# Side-chain swaps in a nanobody designed against RidA

The target is the bacterial enamine deaminase RidA.

Target sequence: MPKQFIRKFDASTYKHGARGIYSMAIRTRGDYVFLRGQTGFDLDGNFVGKGDPGAQAEQASRNIKQLMEEAGGSIKDVCKLTVYVTDVSYRPAVYRMIEKHFEGVHHCSTGVVVQGLALPELMVEIDAFAVIDR

Starting nanobody, numbered sequentially along the chain: QVQLVESGGGLVQAGGSLRLSCAASGIDLSGYILAWYRQDPGKQRALVARISNKRNTSYDDSVKGRFTISRDNAKNTVHLQMNSLKPEDTAVYYCNALNLDELVSYWGQGTQVTVSS

Predicted structure:
């Protein structure tokens, strides 16, 4: 079943603030893919982006893309992201990278500021849920 | 029950050396990313050295060339060799073990290192 995007935001409607890459809901059916939260650690255990929340978000996004491909899908199958940052000031750089790497996905999103992640140098963690249409 | 126990801290004069050890029980460190952190009063713990399960290492710039992290998977330990110690190296040092698959980490209780001038 193709994704049904409910209240889909379009970037062309919100030229200020770079909004419109999201949907308020997605109705779909298929194979469920649950991803462990992704960070600035690449899938081989190397840490990328010390002191740089944008670089950590970019690495987390690349991890999600690779895991989706290994699961037999693509980044377009992502339905939901939950984005954790350890400081509100990190959000602009983090969301610029998400917008870059998830262009055209129109996923649902939750953003939260938390007191900390598994290690003190971790500034960003991105949790993802996907459904592959098969 | 997982436990990490640091040892080897203490008082040393500037220019001296210490070897910190961290022994684990309740987990097998061989699959973990291991690290030493330091904490100054009122500050967040800061990474000093990290060693991956494939033995790739990284160091904070302030300690490169002076400190060496190593792991002994057979003895279930991680070590920090601290050479050419300076007064600014004075801190509480913690070992950390990160399970990359779960993004869950364990901490020891810390060991004090004090470097006198």
């Amino acid at each position: 079943m193709p994704k049904q995007f409910i209240r889909k935001f379009d970037a062309s409607t919100y030229k200020h603030g770079a909004r419109g890459i999201y949907s308020m809901a997605i109705r779909t059916r298929g194979d469920y893919v649950f991803l462990r939260g992704q960070t600035g650690f690449d899938l081989d255990g190397n840490f990328v982006g010390k002191g740089d929340p944008g670089a950590q978000a970019e690495q987390a996004s690349r991890n999600i893309k690779q895991l989706m491909e290994e699961a037999g899908g693509s980044i377009k199958d992502v339905c939901k992201l939950t984005v954790y940052v350890t400081d509100v000031s990190y959000r602009p750089a983090v969301y610029r990278m998400i917008e870059k790497h998830f262009e055209g996905v129109h996923h649902c999103s939750t953003g939260v500021v938390v007191q900390g992640l598994a290690l003190p140098e971790l500034m960003v963690e991105i949790d993802a849920f996907a459904v592959i249409d098969r | 029950q997982v436990q990490l126990v640091e040892s080897g801290g203490g008082l040393v004069q500037a220019g001296g050396s210490l070897r910190l050890s961290c022994a684990a029980s309740g987990i097998d460190l061989s699959g973990y990313i291991l690290a030493w952190y330091r904490q100054d009063p009122g500050k967040q713990r800061a990474l000093v050295a990290r060693i991956s399960n494939k033995r790739n290492t990284s160091y904070d710039d302030s300690v490169k060339g002076r400190f060496t992290i190593s792991r002994d998977n057979a003895k279930n330990t991680v070590h920090l060799q601290m050479n050419s110690l300076k007064p600014e190296d004075t801190a509480v040092y913690y070992c950390n073990a990160l399970n990359l698959d779960e993004l869950v980490s364990y901490w020891g209780q810390g060991t004090q290192v004090t470097v006198s001038s």

All structures and outcomes here are computed by a structure prediction model, not measured in a laboratory.

## Step 1

What happens when the binder's CDR3 residue Ser105 changes to Ala?

Prediction: The swap comes out ahead, making this design the incumbent, the best so far. Serine hydrogen-bonds to the backbone of the target's Ala118, whereas alanine only grazes Ala118 and Leu119. Elsewhere, the binder's Lys54 gains a salt bridge with the target's Asp44. A small nonpolar group may suit this greasy spot, though the local contacts alone do not explain the gain.

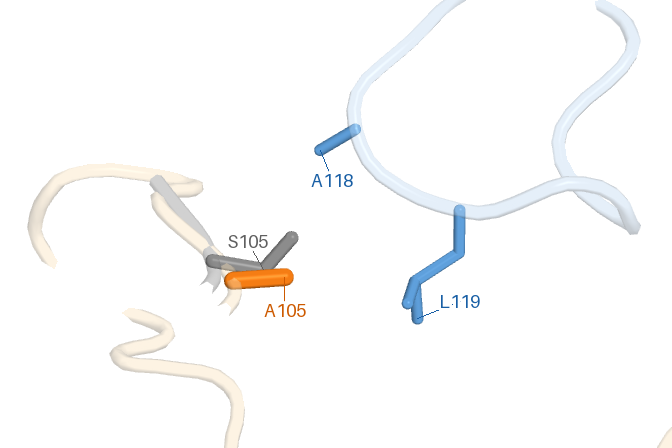
Ser105 to Ala near Ala118 and Leu119, with the old side chain gray, the new one orange and target residues blue. The close-ups each come from a single predicted structure, whose polar contacts are dashed; the text goes by what most predictions agree on, which may be fewer bonds.

## Step 2

How does the incumbent respond to Arg50 to Tyr and Ser52 to Asn in CDR2, plus Leu98 to Phe in CDR3?

Prediction: The modelled interaction gets stronger, and all three swaps carry forward. Arg50 lies against the target's Phe41 and forms a salt bridge with Glu121; tyrosine instead rests on the target's Phe47 and hydrogen-bonds to its backbone. Unlike the disengaged serine, Asn52 nestles against the target's Gly45 and hydrogen-bonds to its backbone and to Asn46. Phe98 adds the target's Ala118 to leucine's partners, Phe41 and Leu119. The binder's Leu47 also meets the target's Glu121. No single swap can take the credit.

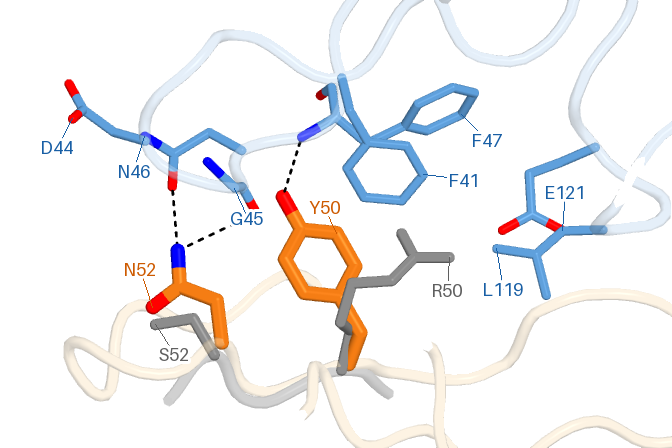
Arg50 to Tyr and Ser52 to Asn, with target residues including Phe41, Gly45, Asn46, Phe47 and Glu121.

## Step 3

What does Glu102 to Leu do in the binder's CDR3?

Prediction: The result is about level, so the incumbent stays. Both side chains merely brush the target's Arg36, which suggests that the glutamate's charge contributes little.

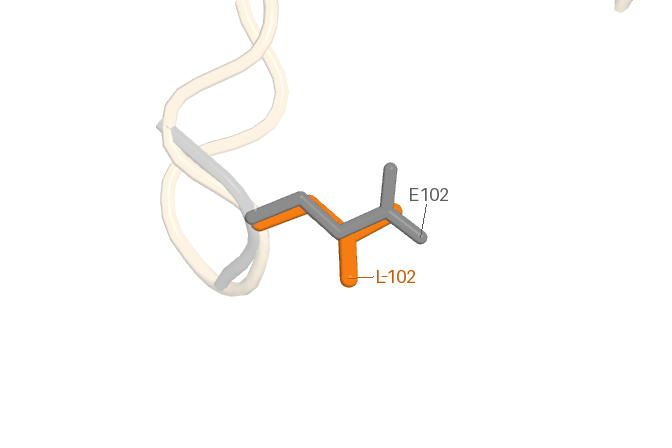
Glu102 to Leu, with no target residue near enough to draw.

## Step 4

Next door, what follows from Leu103 to Asn?

Prediction: The modelled interaction is essentially unchanged, and leucine is kept. It leans on the target's Arg36, while the polar asparagine only skims Arg36 and Ala118. Leucine's contact appears dispensable.

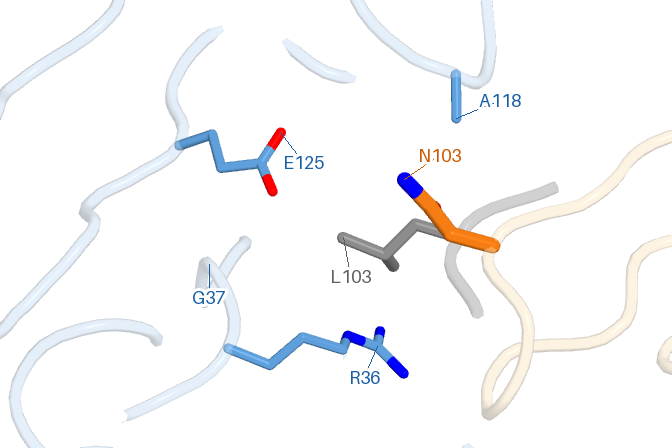
Leu103 to Asn beside the target's Arg36, Gly37, Ala118 and Glu125.

## Step 5

How does CDR3 fare with Phe98 to Leu, Leu100 to Gln and Ala105 to Val?

Prediction: This design comes out far behind the incumbent. Leu98 holds the target's Phe41 but lets go of Ala118 and Leu119, which Val105 now presses against. Gln100 keeps the backbone hydrogen bond to the target's Arg36 but loses leucine's contact with Phe41. Thinner hydrophobic cover on Phe41 is a plausible cause, though the swaps are not separated.

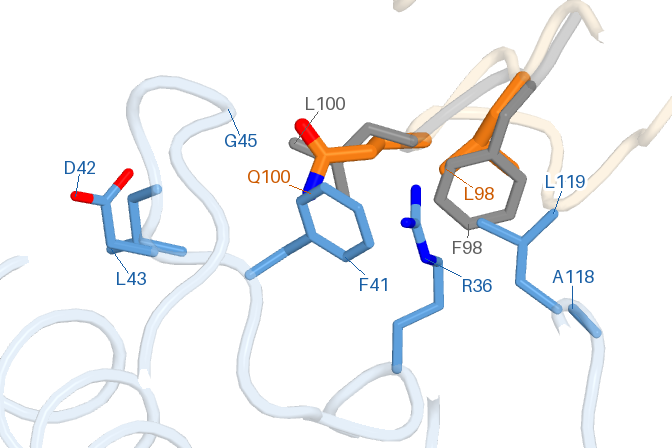
Leu100 to Gln and Phe98 to Leu, with target residues including Arg36, Phe41, Ala118 and Leu119.

## Step 6

What is the effect of Asn52 to Ile in the binder's CDR2?

Prediction: The modelled interaction gets much weaker, and the swap is dropped. The model can no longer place the binder with confidence. Asparagine's amide hydrogen-bonds to the target's Gly45 backbone and Asn46, which isoleucine's side chain cannot do. Since serine is tolerated in the starting design, the branched, nonpolar shape may also fit poorly against this loop.

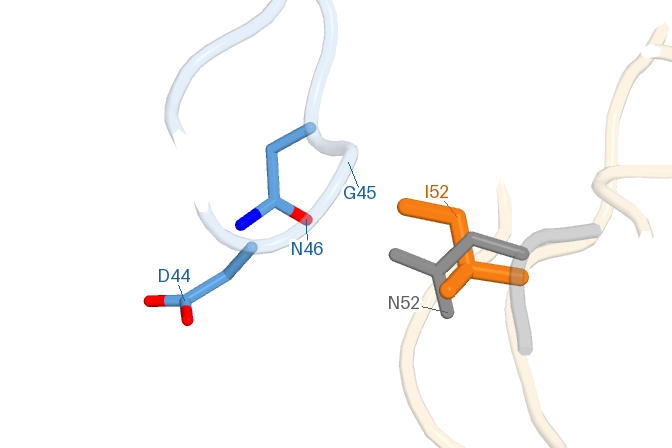
Asn52 to Ile beside the target's Asp44, Gly45 and Asn46.

## Step 7

What happens with Tyr50 to His in the binder?

Prediction: Histidine comes out behind, so tyrosine stays. The smaller ring still meets the target's Phe47, adds Phe41 and hydrogen-bonds to Glu121. However, the bond to the Phe47 backbone disappears, and the binder's Asn52 loses its hold on the target's Gly45. Tyrosine's longer reach may help seat CDR2 along this loop.

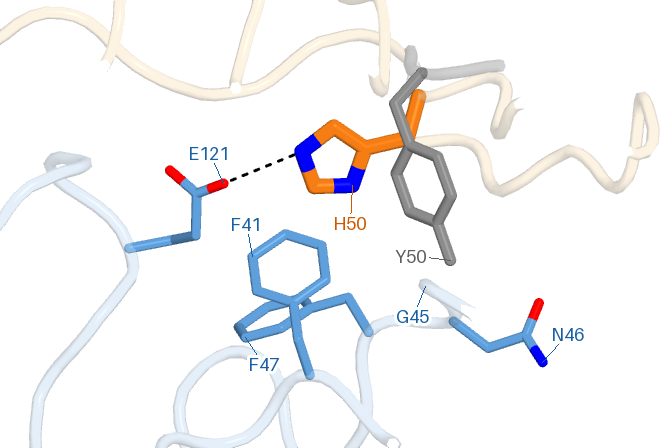
Tyr50 to His among the target's Phe41, Gly45, Asn46, Phe47 and Glu121.

## Step 8

What comes of pairing Tyr32 to Leu in CDR1 with Leu103 to Met in CDR3?

Prediction: The pair comes out ahead and gives the new incumbent. Met103 keeps leucine's contact with the target's Arg36 and extends to Ala118, plausibly because its chain is longer and more flexible. Neither residue at binder position 32 engages the target consistently. Methionine offers the visible explanation, but an indirect effect of Leu32 cannot be excluded.

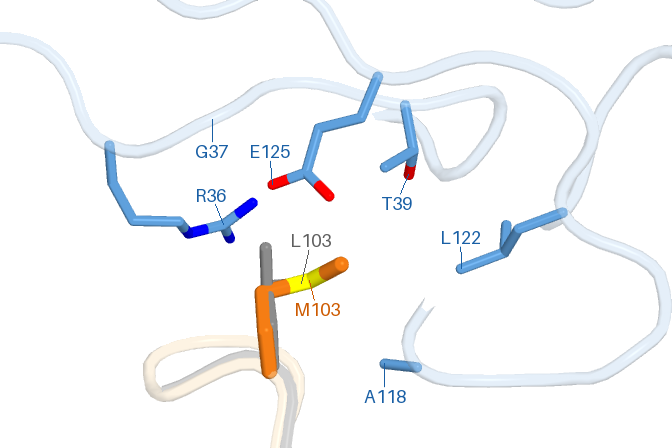
Leu103 to Met, with target residues including Arg36, Thr39, Ala118 and Leu122.

## Step 9

Where do Tyr50 to Lys, Leu100 to Phe and Met103 to Leu leave the binder?

Prediction: They leave it far behind, and none is kept. Lys50 touches the target's Phe47 and forms a salt bridge with Glu121, but lacks the bond to the Phe47 backbone. Phe100 adds the target's Gly45 to leucine's contacts, while Leu103 gives up Ala118. The binder's Leu47 gains contact with the target's Lys50, yet Asn52 loses its bond to the target's Gly45, and Lys54 its salt bridge with Asp44. The new contacts apparently cannot offset a loosened CDR2.

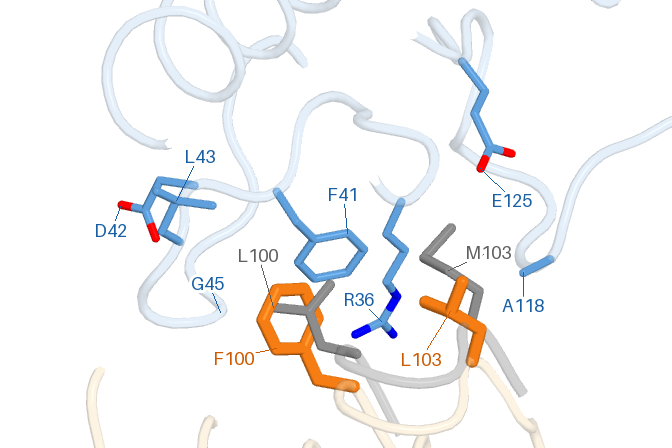
Leu100 to Phe and Met103 to Leu, with target residues including Arg36, Phe41, Gly45 and Ala118.

## Step 10

What if the binder takes Tyr50 to Arg, Asn96 to Tyr and Asp101 to Tyr?

Prediction: The modelled interaction weakens sharply, with no reliable placement, so the incumbent stands. The swaps remove the tyrosine bonded to the target's Phe47 and put large rings where Asn96 grazes the target's Leu119 and Asp101 bonds through its backbone to Arg36. Arg50 is accommodated in the starting design, so crowding in CDR3 may share the blame.

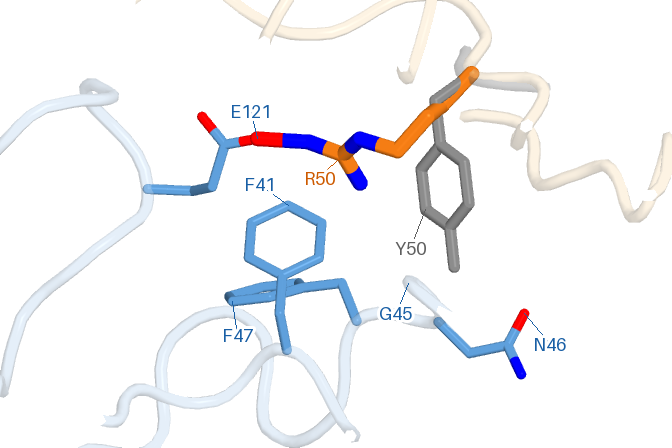
Tyr50 to Arg, with target residues including Phe41, Phe47 and Glu121.

## Step 11

Taken alone, what does Asp101 to Ser do to the binder?

Prediction: It comes out roughly even, and aspartate remains. The backbone hydrogen bond to the target's Arg36 fades to a glancing contact. Neither that bond nor the negative charge seems essential.

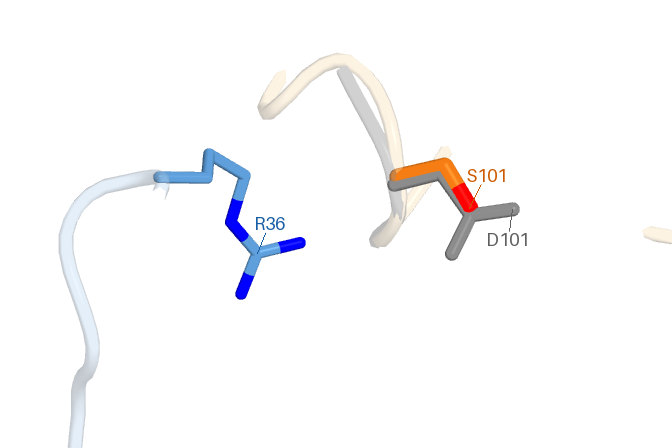
Asp101 to Ser beside the target's Arg36.

## Step 12

How do Tyr50 to Thr, Phe98 to Trp and Met103 to Gln affect the incumbent?

Prediction: The design falls far behind and is set aside, with no trustworthy binding arrangement to inspect. Threonine may be too short to reach the target's Phe47, tryptophan too large between Phe41 and Leu119, or glutamine too polar beside Ala118. The result cannot distinguish these possibilities.

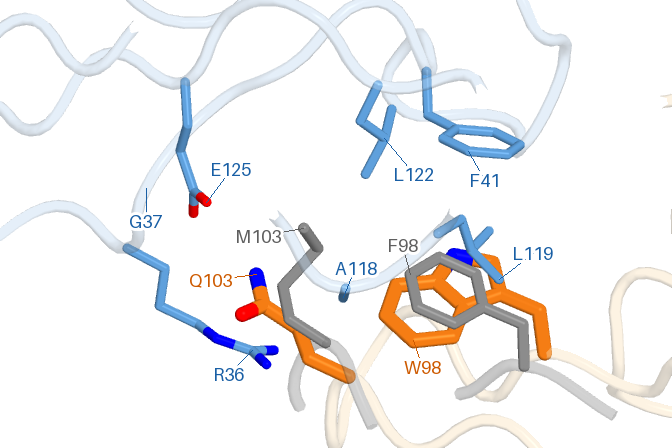
Phe98 to Trp and Met103 to Gln, with target residues including Arg36, Phe41, Ala118 and Leu119.

## Step 13

Within CDR2, what follows from Tyr50 to Ser and Asn53 to His?

Prediction: A much weaker modelled interaction follows, and both swaps are discarded. Ser50 loses touch with the target, and the binder's Asn52 again loses its bond to the target's Gly45 backbone. His53, like asparagine, only skims the target's Asp44. The missing tyrosine is the likelier cause, echoing Step 7.

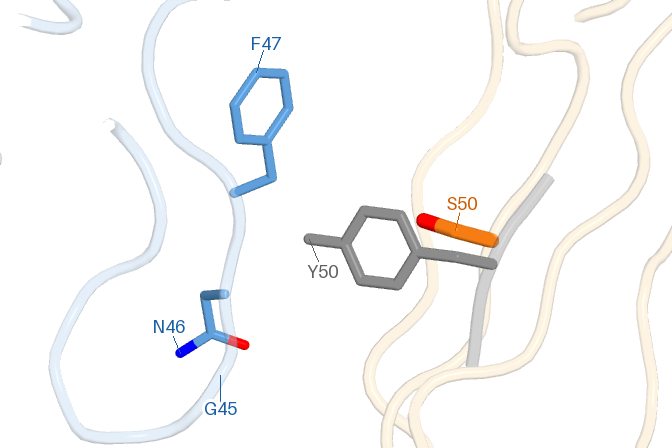
Tyr50 to Ser near the target's Gly45, Asn46 and Phe47.

## Step 14

What do Phe98 to Tyr and Ala105 to Phe do together in CDR3?

Prediction: They put the design far behind the incumbent, and its position on the target becomes uncertain. Both original residues face the target's Ala118 and Leu119. Adding a hydroxyl and a whole ring may overfill that nonpolar space.

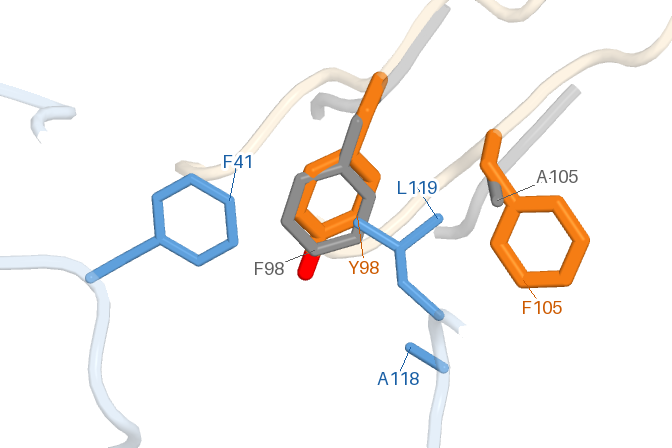
Phe98 to Tyr and Ala105 to Phe by the target's Phe41, Ala118 and Leu119.

## Step 15

How does the binder fare with Asn96 to Asp and Leu100 to Ala?

Prediction: The modelled interaction gets far weaker, so neither swap survives. Ala100 retains the backbone bond to the target's Arg36 but no longer reaches Phe41. Asp96 grazes the target's Leu119 much as asparagine does. Lost hydrophobic contact probably matters, though a new charge near Leu119 could also cost something.

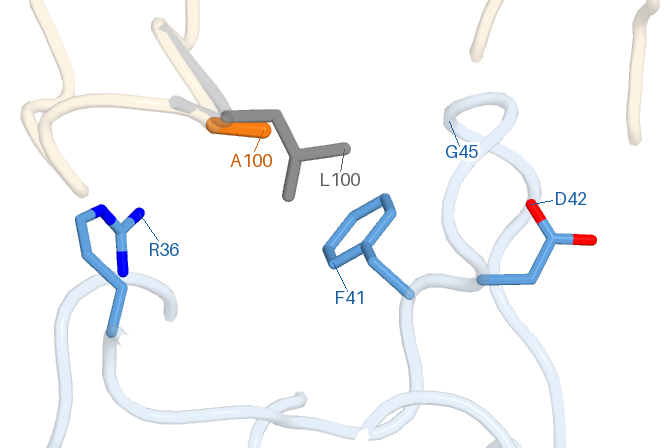
Leu100 to Ala with the target's Arg36, Phe41, Asp42 and Gly45.

## Step 16

What results from Lys54 to Tyr, Phe98 to Met and Asp101 to Gln in the binder?

Prediction: The incumbent stays well ahead of this much weaker modelled interaction. Tyr54 rests against the target's Asp44 but cannot form lysine's salt bridge. Met98 keeps the target's Leu119 while losing Phe41 and Ala118. Gln101 loses the backbone bond to the target's Arg36, but Step 11 tolerates that loss, so suspicion falls mainly on the other swaps.

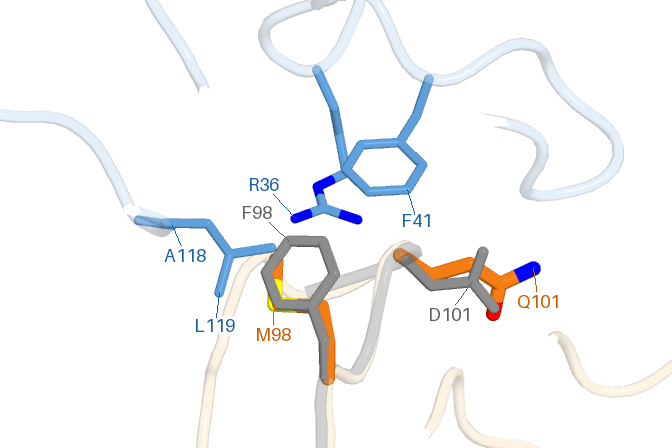
Phe98 to Met and Asp101 to Gln, with the target's Arg36, Phe41, Ala118 and Leu119.

## Step 17

On its own, what does Leu100 to Trp do in CDR3?

Prediction: Tryptophan comes out far behind, and leucine stays. The contacts with the target's Arg36 and Phe41 persist, but the binder's Asn52 loses its bond to the target's Gly45, and Met103 parts from the target's Ala118. The bulky ring seems to keep its own contacts by displacing others.

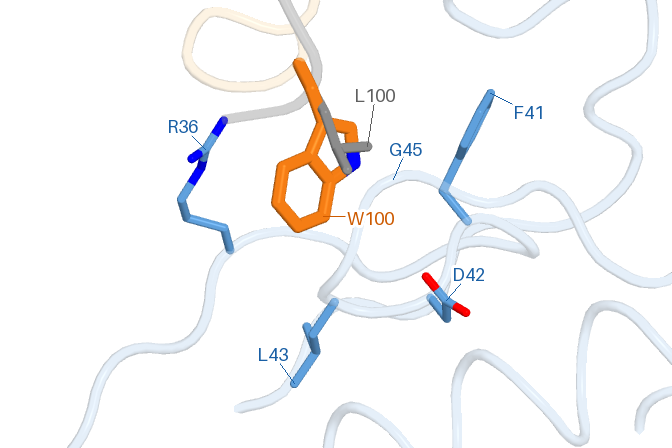
Leu100 to Trp, with target residues including Arg36, Phe41 and Gly45.

## Step 18

What happens with Asn56 to Ser, Leu100 to Glu and Ala105 to Tyr in the binder?

Prediction: The modelled interaction becomes much weaker, no dependable complex emerges, and the incumbent holds. The swaps replace the asparagine that hydrogen-bonds to the target's Asn46, bring charge toward Phe41 and add bulk beside Ala118 and Leu119. Any of these could contribute.

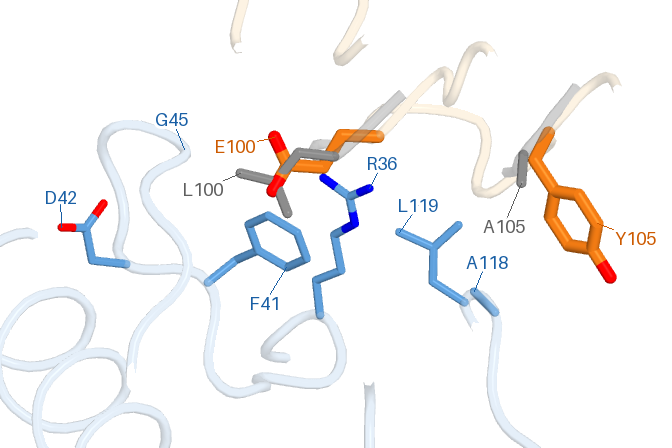
Leu100 to Glu and Ala105 to Tyr, with target residues including Arg36, Phe41, Ala118 and Leu119.

## What the predictions favor

The best design overall is the incumbent from Step 8, which comes out far ahead of the start with a confidently predicted interface. It carries Tyr32 to Leu, Arg50 to Tyr, Ser52 to Asn, Leu98 to Phe, Leu103 to Met and Ser105 to Ala.

Final sequence: QVQLVESGGGLVQAGGSLRLSCAASGIDLSGLILAWYRQDPGKQRALVAYINNKRNTSYDDSVKGRFTISRDNAKNTVHLQMNSLKPEDTAVYYCNAFNLDEMVAYWGQGTQVTVSS

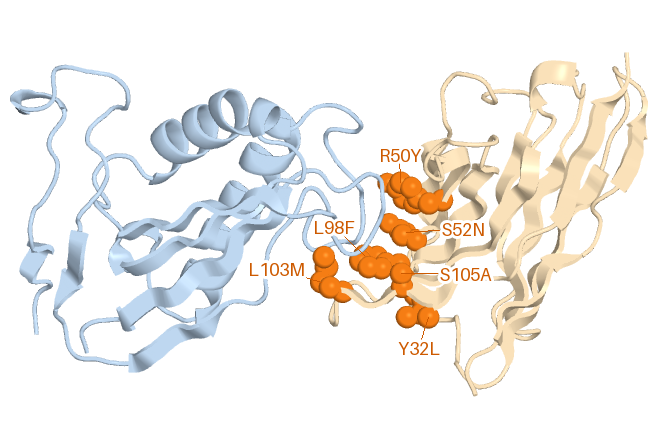
The whole final complex, with the target pale blue, the binder pale orange and side chains that differ from the start as orange spheres.

Along the target's loop from Asp44 to Phe47, the predictions favor well-placed polar groups. The binder's Tyr50 supplies a ring and a hydrogen bond for Phe47, and Asn52 an amide for Gly45 and Asn46. Single swaps support both choices. The binder's Lys54 and Asn56 add a salt bridge and a hydrogen bond, though neither is changed alone.

Around the target's Phe41, Ala118 and Leu119, they favor nonpolar side chains of fitted size: Phe98, Leu100, Met103 and a small Ala105 on the binder. The evidence here comes mostly from combined swaps, and binder positions 101 to 103 each tolerate a substitution.

The binder's Ile33, Tyr37, Gln44, Leu47, Asp60 and Trp107 go unchanged throughout, and between them contact the target's Phe41, Gly45, Lys50, Pro120 and Glu121.

The predictions argue against isoleucine at binder position 52, tryptophan at 100, and trading Tyr50's backbone partner for a bond to the target's Glu121. Less certainly, they disfavor small or polar residues at binder position 100 and aromatic rings at 105.